The starting design was an antibody Fv modelled against a DNA ligase LigA-related protein from Paenibacillus, possibly a single domain of it. Its CDR-H3 sat against the target's helices and a neighbouring loop, CDR-H2 lay along that loop, and the VL loops met the target's tyrosines and an aspartate.

Target: MISLENEVRELIKRRRNQVLIHSIIYYRYGTSVIDDKKFDEWAYQLAALQLQYPEISEQCPYAQEFKGFDGTTGYHLPMYDSELLSKALYIIQISQQFNKEQPGGHAG

Starting design: VH: QVQLVESGGNVVQPGRSLRLSCTASGFDSRKRARHWVRQAPDKGLEWVAIIGKSGIGQFYADSVKGRFTISRDNSKDTLYLQMNSLRAEDTAVYYCAKSFSYGRFYEYLDVWGQGTTVTVSS VL: DIQMTQSPSTLSASVGDRVTITCRASQSMRLLGAWYQQKPGKAPKLLIYKISKKASGVPSRFSGSGSGTEFTLTISGLQPDDFATYYCQQKSDQITFGQGTKVEIK

This is the structural model for those sequences.
Amino acid sequence: MISLENEVRELIKRRRNQVLIHSIIYYRYGTSVIDDKKFDEWAYQLAALQLQYPEISEQCPYAQEFKGFDGTTGYHLPMYDSELLSKALYIIQISQQFNKEQPGGHAG
Amino acid sequence: QVQLVESGGNVVQPGRSLRLSCTASGFDSRKRARHWVRQAPDKGLEWVAIIGKSGIGQFYADSVKGRFTISRDNSKDTLYLQMNSLRAEDTAVYYCAKSFSYGRFYEYLDVWGQGTTVTVSS
Amino acid sequence: DIQMTQSPSTLSASVGDRVTITCRASQSMRLLGAWYQQKPGKAPKLLIYKISKKASGVPSRFSGSGSGTEFTLTISGLQPDDFATYYCQQKSDQITFGQGTKVEIK
């Protein structure tokens, strides 16, 4: 019971960060590092978790910003949080480095 | 067979209210974000509002914020636009439209109704 | 507000011509740019989304491209059915449309 609640809490937190970061990558930085299907899967899973576990959801970060989030819009998601902007840029940079590597390259 | 049909357009005086409806058929409208877009006579398109599938997430263009309310009744496959404090510049054909995709691509409008005309004049 | 400038406002062309319509935004264009076609008395129809992807049922003569603050719609081999008004679209803080380009018979 406590372990399940912690798992749900961590998943909501993770999915909120994923939706926020990848929305910033798309809308603020004009690029994409995950495909549309993966983003949609995360967005809908988050919406379902928020509906199924409303008390846990309200305890997690960004609860107010995700109020009413149903996976079909992201219109009011915060796009100006400096920490999220930095994470988004970092993820773009890592993705660009990975794409420059030769196929089949390994460390060692 | 996929269809959106607007109704409720009329001629009204400034300051009055009007409610537009949009009935959907031929697709599962309950799973899509829905939009209103308007077009003044001989002018371009102006996005007005969007509502998410649950009806809770509602967002508006600055030109109508505080005066218009978007809502939906999923049991009737119907979208609404309540327009209060109407002004001459609200005179337009009002289209309802649905989002093309889910998630972050909700701004692409793949199915549009034929429109309903609102005229605001003395 | 994002400012959208669409050019030209009116374009005269003949059947068979290649035509190009340009949309310029005050901010960098993301993967979100779209194009709509509207005929008189009709609702708009989605042609292109995500800069260059064709919507379902759109003829191959329509293509989109762009980078930075500018994106274009190209019609290769203009047909009679293509004489219409075209609107670009972008989203930043709000969904915005260009002012339109009317493509007329020369």
């Amino acid at each position: 019971m406590i372990s399940l609640e912690n798992e749900v809490r961590e998943l909501i937190k993770r999915r909120r960060n994923q939706v926020l970061i990848h929305s910033i990558i798309y809308y603020r930085y004009g690029t994409s590092v995950i495909d549309d299907k993966k983003f949609d899967e995360w967005a809908y899973q988050l919406a379902a978790l928020q509906l199924q576990y409303p008390e846990i959801s309200e305890q997690c970060p960004y609860a107010q910003e995700f109020k009413g989030f149903d996976g079909t819009t992201g219109y009011h998601l915060p796009m100006y949080d400096s920490e999220l902007l930095s994470k988004a840029l970092y993820i773009i940079q890592i993705s660009q480095q990975f794409n420059k590597e030769q196929p089949g390259g390994h460390a060692g | 067979q996929v269809q959106l049909v607007e109704s409720g357009g009329n001629v009204v005086q400034p300051g009055r209210s009007l409610r537009l409806s949009c009935t959907a058929s031929g697709f599962d409208s309950r799973k899509r974000a829905r939009h209103w877009v308007r077009q003044a006579p001989d002018k371009g398109l102006e996005w007005v509002a969007i509502i998410g599938k649950s009806g809770i997430g509602q967002f508006y263009a600055d030109s109508v914020k505080g005066r218009f309310t978007i809502s939906r009744d999923n049991s009737k496959d119907t979208l609404y636009l309540q327009m209060n404090s109407l002004r001459a510049e609200d005179t337009a054909v009002y289209y309802c439209a649905k989002s093309f995709s889910y998630g972050r691509f909700y701004e692409y409008l793949d199915v549009w109704g034929q429109g309903t005309t609102v005229t605001v004049s003395s | 507000d994002i400012q959208m400038t669409q050019s030209p406002s009116t374009l005269s062309a003949s059947v068979g011509d290649r035509v190009t319509i340009t949309c310029r935004a005050s901010q960098s264009m993301r993967l979100l740019g779209a194009w709509y076609q509207q005929k008189p008395g009709k609702a708009p129809k989605l042609l292109i989304y995500k800069i260059s992807k064709k919507a379902s049922g759109v003829p191959s003569r329509f293509s989109g491209s762009g980078s930075g603050t500018e994106f274009t719609l190209t019609i290769s081999g203009l047909q009679p059915d293509d004489f219409a008004t075209y609107y670009c679209q972008q989203k930043s803080d709000q969904i915005t449309f260009g002012q339109g380009t009317k493509v007329e018979i020369k």

All structures and effects described here were computed from predicted models of the interface, and none was measured. Numbering is sequential along each chain. Binder residues are marked VH or VL, and unmarked residues are the target's. Each trial was built on and compared with the best design up to that point, called the reference.

Trial 1 made the edit VH Tyr106→His in CDR-H3. The tyrosine had rested against target loop residues Thr73, Gly74 and Tyr75, with a hydrogen bond to the Tyr75 backbone. The variant was predicted to bind more tightly and became the reference. The histidine lay against Thr72 and hydrogen-bonded to Tyr44, while neighbouring VH Phe105 gained contact with Tyr27. The smaller ring may have let CDR-H3 settle more comfortably between the target's helices and loop.

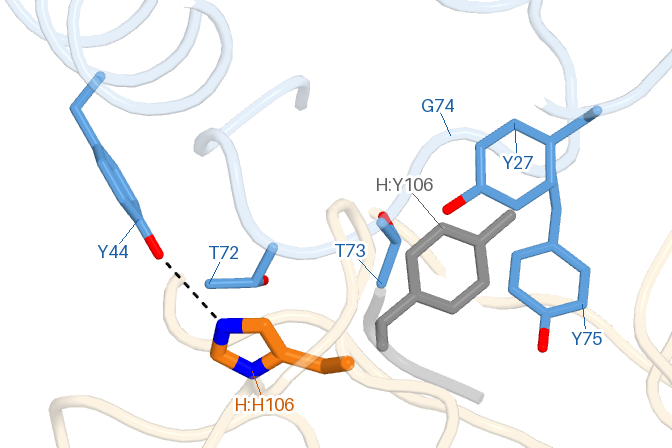
VH Tyr106→His, with the old side chain in gray, the new one in orange and target residues, including Tyr44, Thr72 and Tyr75, in blue. Throughout, dashed lines are the polar contacts of just the one model drawn; a bond that most other predictions lack is treated as absent in the text.

Trial 2 combined VH Ser101→Val in CDR-H3 with VL Lys50→Ser in CDR-L2. The serine had no consistent contact with the target, whereas the lysine formed a salt bridge with Asp36. Predicted binding was weaker, and the reference stood. Neither new residue engaged the target, and CDR-H2 lost backbone hydrogen bonds to Asp70 and Thr72. Removing a positive charge beside Asp36 was a plausible cause, although neither edit was tested alone.

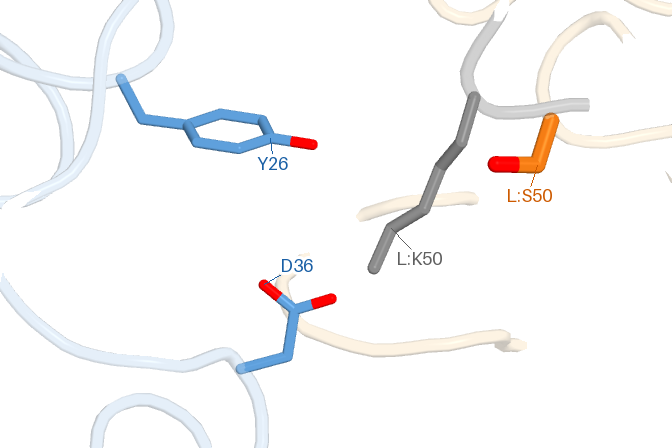
VL Lys50→Ser beside target Tyr26 and Asp36.

Trial 3 introduced VH Lys53→Arg and VH Gly57→Gln, both in CDR-H2. The lysine had lain against Asp70 and Thr72, bonding to them through its backbone, and the glycine only grazed Gly68. The pair outperformed the reference in silico, so both edits were carried forward. The arginine kept the old contacts, reached Tyr44 and added a hydrogen bond to the Asp70 backbone. The glutamine bonded to Thr73 and the Lys67 backbone and lay against Gly68 and His76. Long polar side chains seemed to suit this loop's accessible backbone, though the gain could not be divided between them.

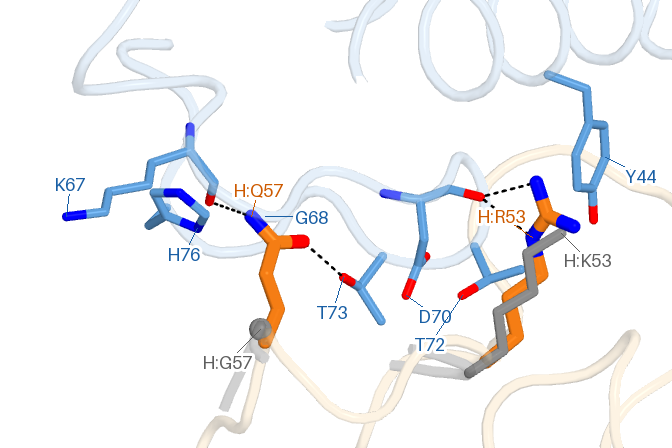
VH Lys53→Arg and VH Gly57→Gln with target Tyr44, Lys67, Asp70, Thr72, Thr73 and His76.

In trial 4, the edit was VL Leu32→Val in CDR-L1, where the leucine touched Tyr26 and Tyr27. The variant ranked about the same and was not adopted. The shorter valine reached only Tyr26, and CDR-H3 lost backbone hydrogen bonds to Asp40. Those losses apparently cost little in this setting.

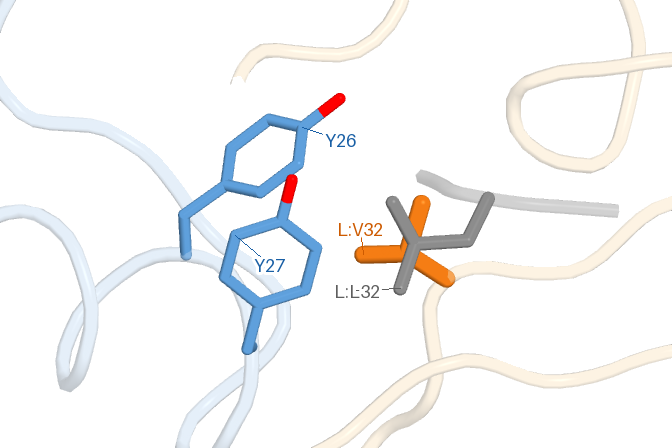
VL Leu32→Val next to target Tyr26 and Tyr27.

Trial 5 paired VH Gly103→Ser with VH Arg104→Phe in CDR-H3. Both old residues hydrogen-bonded to Asp40 through their backbones. The arginine also formed a salt bridge with Asp36, bonded to the His22 and Ile34 backbones and lay against Tyr26 and Phe39. Together the edits were expected to reduce affinity, and they were dropped. The serine added a side-chain bond to Asp40, while the phenylalanine occupied a largely hydrophobic site that included Val19, Phe39, Phe69 and Leu77. That packing may not have repaid the arginine's lost polar contacts, but this trial could not separate the edits.

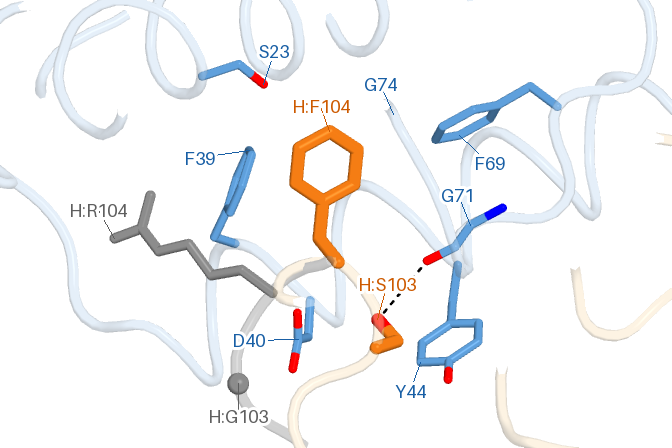
VH Arg104→Phe and VH Gly103→Ser among target Ser23, Phe39, Asp40 and Phe69.

Trial 6 tested VH Gln57→His. The glutamine bonded to Thr73 and the Lys67 backbone and touched Gly68 and His76. This variant ranked worse and was set aside. Histidine preserved those contacts except for the bond to Thr73, and VH His106 lost a backbone bond to Thr72. A rigid ring was probably less able than the flexible amide to bridge both sides of the target loop.

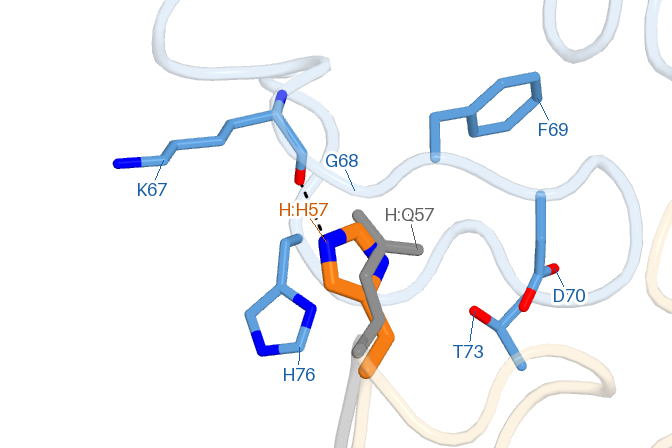
VH Gln57→His with target Lys67, Gly68, Thr73 and His76.

Trial 7 moved one residue along CDR-H2 to VH Ile56→His, where the isoleucine touched only Gly68. Predicted binding was essentially unchanged, so the reference stayed. The histidine rested on the same glycine and found no hydrogen-bond partner. This contact seemed to depend little on side-chain chemistry.

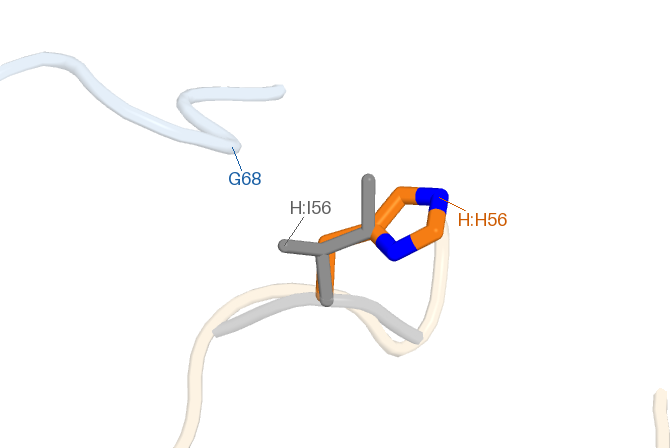
VH Ile56→His against target Gly68.

Trial 8 made the single edit VH Arg104→Thr, at the residue that paired with Asp36, bonded to His22, Ile34 and Asp40, and lay against Tyr26 and Phe39. The design underperformed in silico and was discarded. Of those partners, threonine retained only Tyr26. Being short and uncharged, it presumably could neither reach the target's backbone nor complement Asp36.

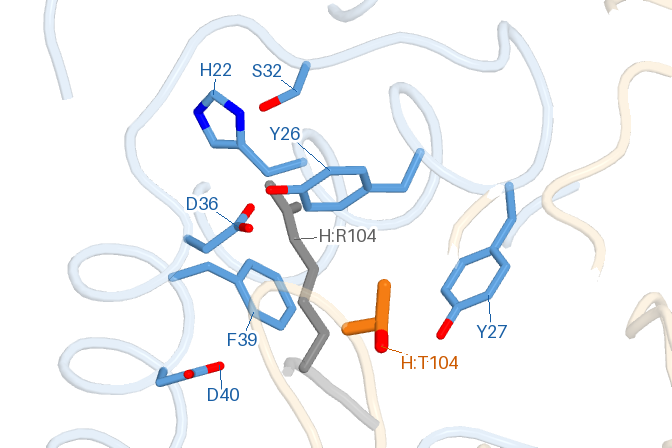
VH Arg104→Thr with target His22, Tyr26, Asp36, Phe39 and Asp40.

Trial 9 took VH Gly103→Ser alone. The glycine's contact was a backbone hydrogen bond to Asp40. The edit was expected to enhance affinity, and this design became the reference. Serine kept that bond without adding a consistent contact of its own, while VH Tyr102 gained contact with Lys37 and VL Ile95 with Tyr75. Other CDR-H3 contacts with Gly71 and Thr72 disappeared, so the benefit may have been indirect, with serine restricting the loop's shape more than glycine did. In hindsight, this pointed to the phenylalanine as the liability in trial 5.

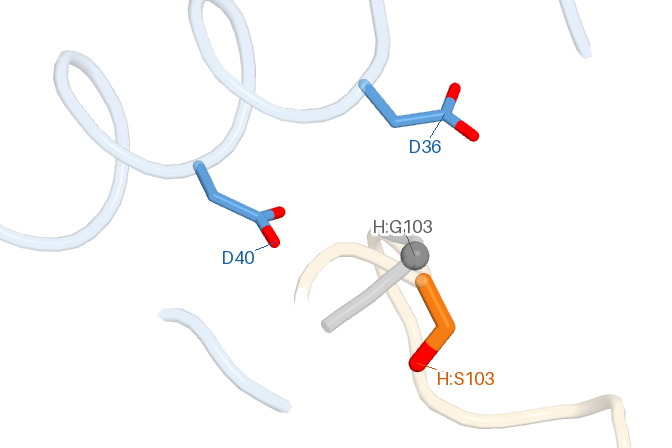
VH Gly103→Ser near target Asp36 and Asp40.

Trial 10 combined VH Ser54→Thr in CDR-H2 with VH Glu107→Arg in CDR-H3. The serine bonded to Asp70 through both backbone and side chain, and the glutamate lay against and hydrogen-bonded to Tyr27. The variant was predicted to bind more weakly and was not kept. Threonine reproduced the serine's contacts, but the arginine touched Tyr75 instead of Tyr27. The bonds from VH Phe105 to Tyr27 and from VH Tyr108 to Tyr26 also went. A loosened hold on these tyrosines was the likelier cause, though neither edit was isolated.

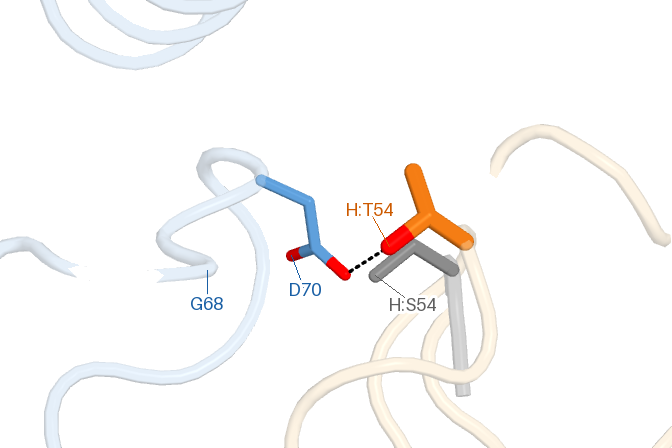
VH Ser54→Thr beside target Gly68 and Asp70.

In trial 11, VH Arg104→Phe was joined by VL Asp93→Glu in CDR-L3. The arginine's partners were now Tyr26, Ile34, Asp36, Phe39 and Asp40, and the aspartate hydrogen-bonded to Tyr80. Predicted binding was much weaker, and both edits were dropped. Glutamate preserved the Tyr80 bond. The phenylalanine again entered the site around Phe69 and Leu77, giving up the salt bridge and the Ile34 bond, while VH Phe105 lost contact with Phe69 and shifted toward Tyr26 and Asp36. The new ring may simply have displaced its neighbour, although a contribution from the VL edit could not be excluded.

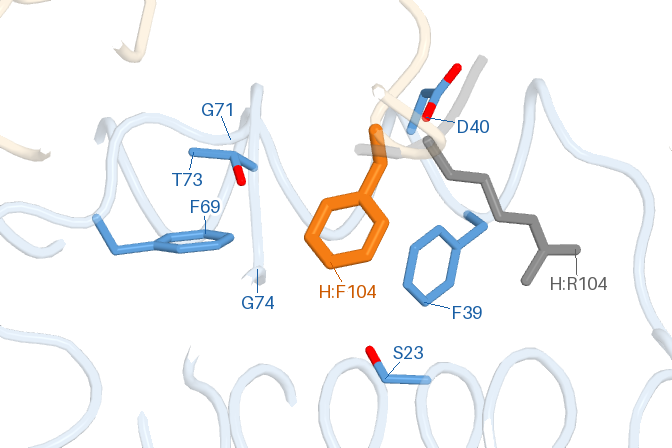
VH Arg104→Phe among target Phe39, Asp40, Phe69, Thr73 and Gly74.

Trial 12 tested VL Gln94→Leu in CDR-L3, where the glutamine only brushed Tyr75. It ranked worse, leaving the reference in place. Leucine did make fuller contact with Tyr75, but CDR-H3 lost hydrogen bonds to Tyr26 and Tyr27. The added hydrophobic contact may have come at the price of a poorer fit nearby.

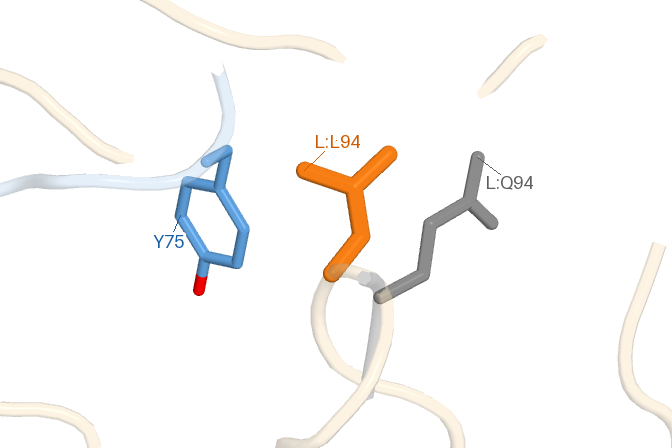
VL Gln94→Leu next to target Tyr75.

Trial 13 made the edit VH Gly52→Ser in CDR-H2. The glycine sat at the very edge of contact with Asp70, Thr72 and Thr73. The variant underperformed in silico and was not retained. Serine bonded to Asp70 and touched Thr73, yet VH Phe105 lost its bond to Tyr27 and VL Ile95 its contact with Tyr75. Even a small side chain here may have nudged the target out of position.

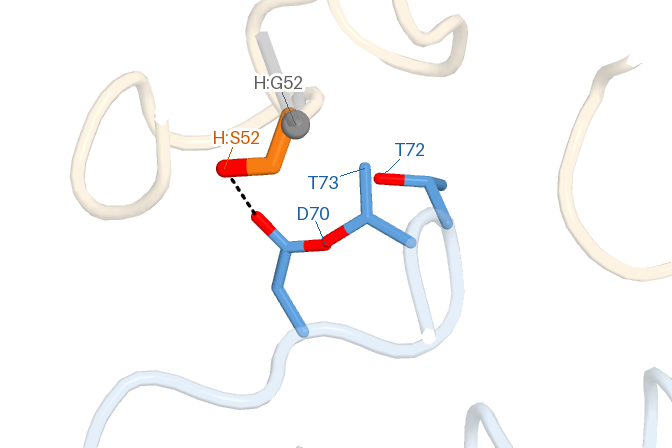
VH Gly52→Ser with target Asp70, Thr72 and Thr73.

Trial 14 revisited VL Leu32→Val on the current reference, in which the leucine touched Tyr26 and Gly30. This time the edit was expected to reduce affinity, and leucine stayed. Valine touched Tyr26 and Tyr27, while backbone bonds from VH Arg104 to Asp40 and from VH Phe105 to Tyr27 were lost. Compared with trial 4, this suggested that the cost of a shorter side chain depended on how the adjacent CDR-H3 sat.

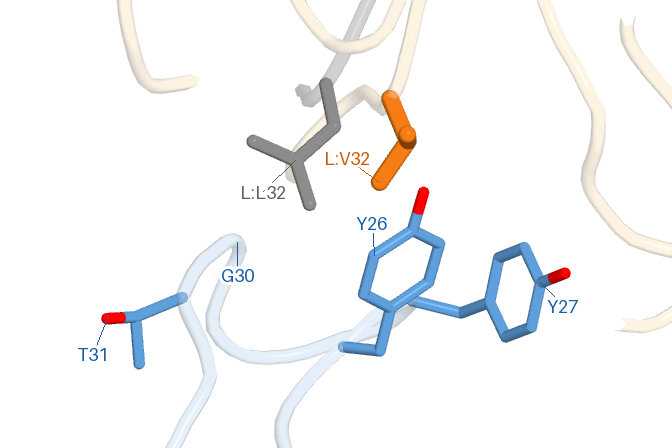
VL Leu32→Val with target Tyr26, Tyr27, Gly30 and Thr31.

Trial 15 paired VH Ala33→Gly in CDR-H1 with VH Arg104→Gln. The alanine made only glancing contact with Thr72 and Thr73, while the arginine bonded to Ile34, Asp36 and Asp40 and lay against Tyr26 and Phe39. The design ranked far worse and was discarded. Glycine only skimmed Thr72, and glutamine stayed against Tyr26 and Phe39 but made none of the polar contacts. Losing them probably mattered, although the glycine may have contributed, since CDR-H2 also lost contacts with Thr73.

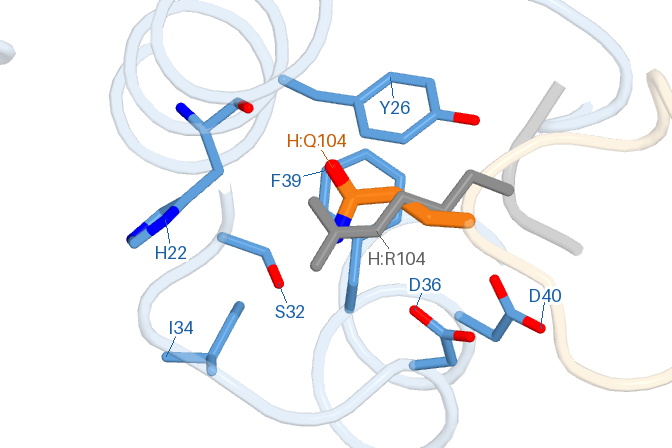
VH Arg104→Gln with target Tyr26, Ile34, Asp36, Phe39 and Asp40.

Trial 16 introduced VL Lys91→Tyr in CDR-L3, where the lysine lay against Tyr27 and Tyr75. The variant performed about as well in silico, and the reference was unchanged. The tyrosine touched Tyr26 instead, VH Phe105 gained contact with Gly71 and Thr72, and VH Tyr108 lost its bond to Tyr26. The gains and losses appeared to cancel.

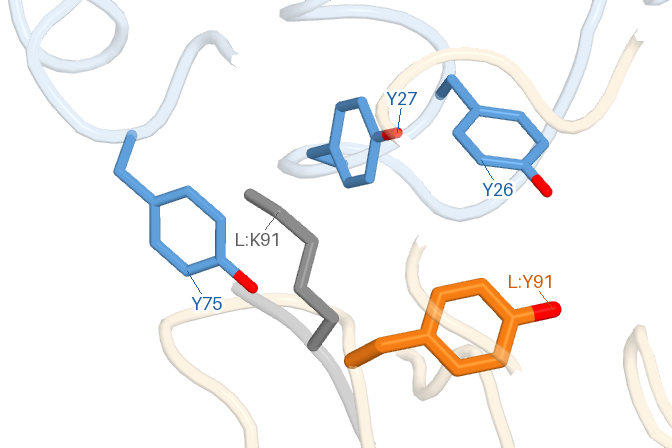
VL Lys91→Tyr among target Tyr26, Tyr27 and Tyr75.

Trial 17 tested VH Arg104→Lys. The arginine again lay against Tyr26 and Phe39, paired with Asp36 and bonded to Ile34 and Asp40. The variant was predicted to bind much more weakly and was not adopted. Lysine kept the salt bridge and the Ile34 bond and added contacts with Ser32 and Tyr27, but its backbone no longer bonded to Asp40, and VH Tyr102 left Lys37. These contacts did not readily explain so large a drop. Since every replacement tried here came with a predicted loss, the site probably needed arginine's reach and flat, hydrogen-bonding guanidinium group as well as its charge.

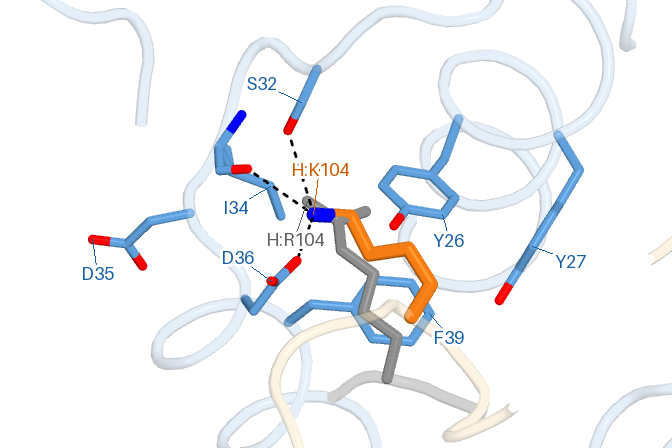
VH Arg104→Lys with target Tyr26, Tyr27, Ser32, Ile34, Asp36 and Phe39.

The best design overall was the one from trial 9, carrying VH Lys53→Arg, VH Gly57→Gln, VH Gly103→Ser and VH Tyr106→His. Its predicted binding was far stronger than that of the starting design, and its interface was modelled with confidence.

Final design: VH: QVQLVESGGNVVQPGRSLRLSCTASGFDSRKRARHWVRQAPDKGLEWVAIIGRSGIQQFYADSVKGRFTISRDNSKDTLYLQMNSLRAEDTAVYYCAKSFSYSRFHEYLDVWGQGTTVTVSS VL: DIQMTQSPSTLSASVGDRVTITCRASQSMRLLGAWYQQKPGKAPKLLIYKISKKASGVPSRFSGSGSGTEFTLTISGLQPDDFATYYCQQKSDQITFGQGTKVEIK

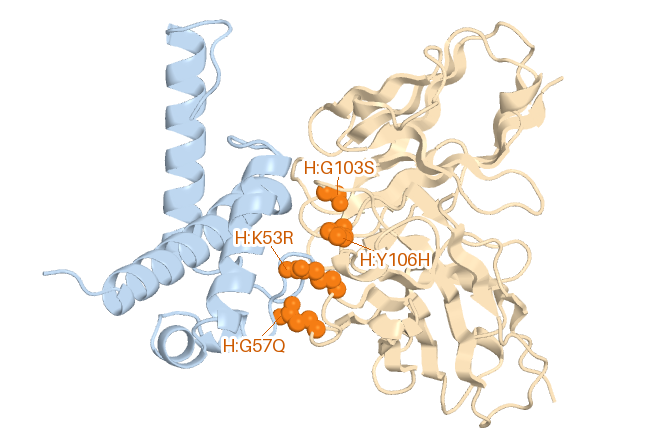
The whole final complex, with the target in pale blue, the binder in pale orange and the side chains that differ from the start as orange spheres.

Against the target's helices, the predictions favored an arginine at VH 104, paired with Asp36 and bonded to the Ile34 backbone, with VL Lys50 as a further positive charge beside Asp36. They preferred serine to glycine at VH 103, where the backbone bonded to Asp40, and histidine to tyrosine at VH 106. The aromatic ring of VH Phe105 filled the hydrophobic site of Phe39, Phe69 and Leu77, while VH Glu107 and VH Tyr108 supplied hydrogen bonds to Tyr27 and Tyr26.

Along the target loop from Lys67 to His76, the predictions favored the long polar side chains of VH Arg53 and VH Gln57, introduced together, with a small hydroxyl-bearing residue at VH 54 meeting Asp70 and glycine left at VH 52. VH 56 and VL 91 each tolerated the alternative tried. The predictions argued against replacing VH Arg104, even with lysine, and against histidine at VH 57, valine at VL 32 or leucine at VL 94. A new local contact was generally not favored when it came with the loss of CDR-H3's hydrogen bonds to Tyr26 and Tyr27.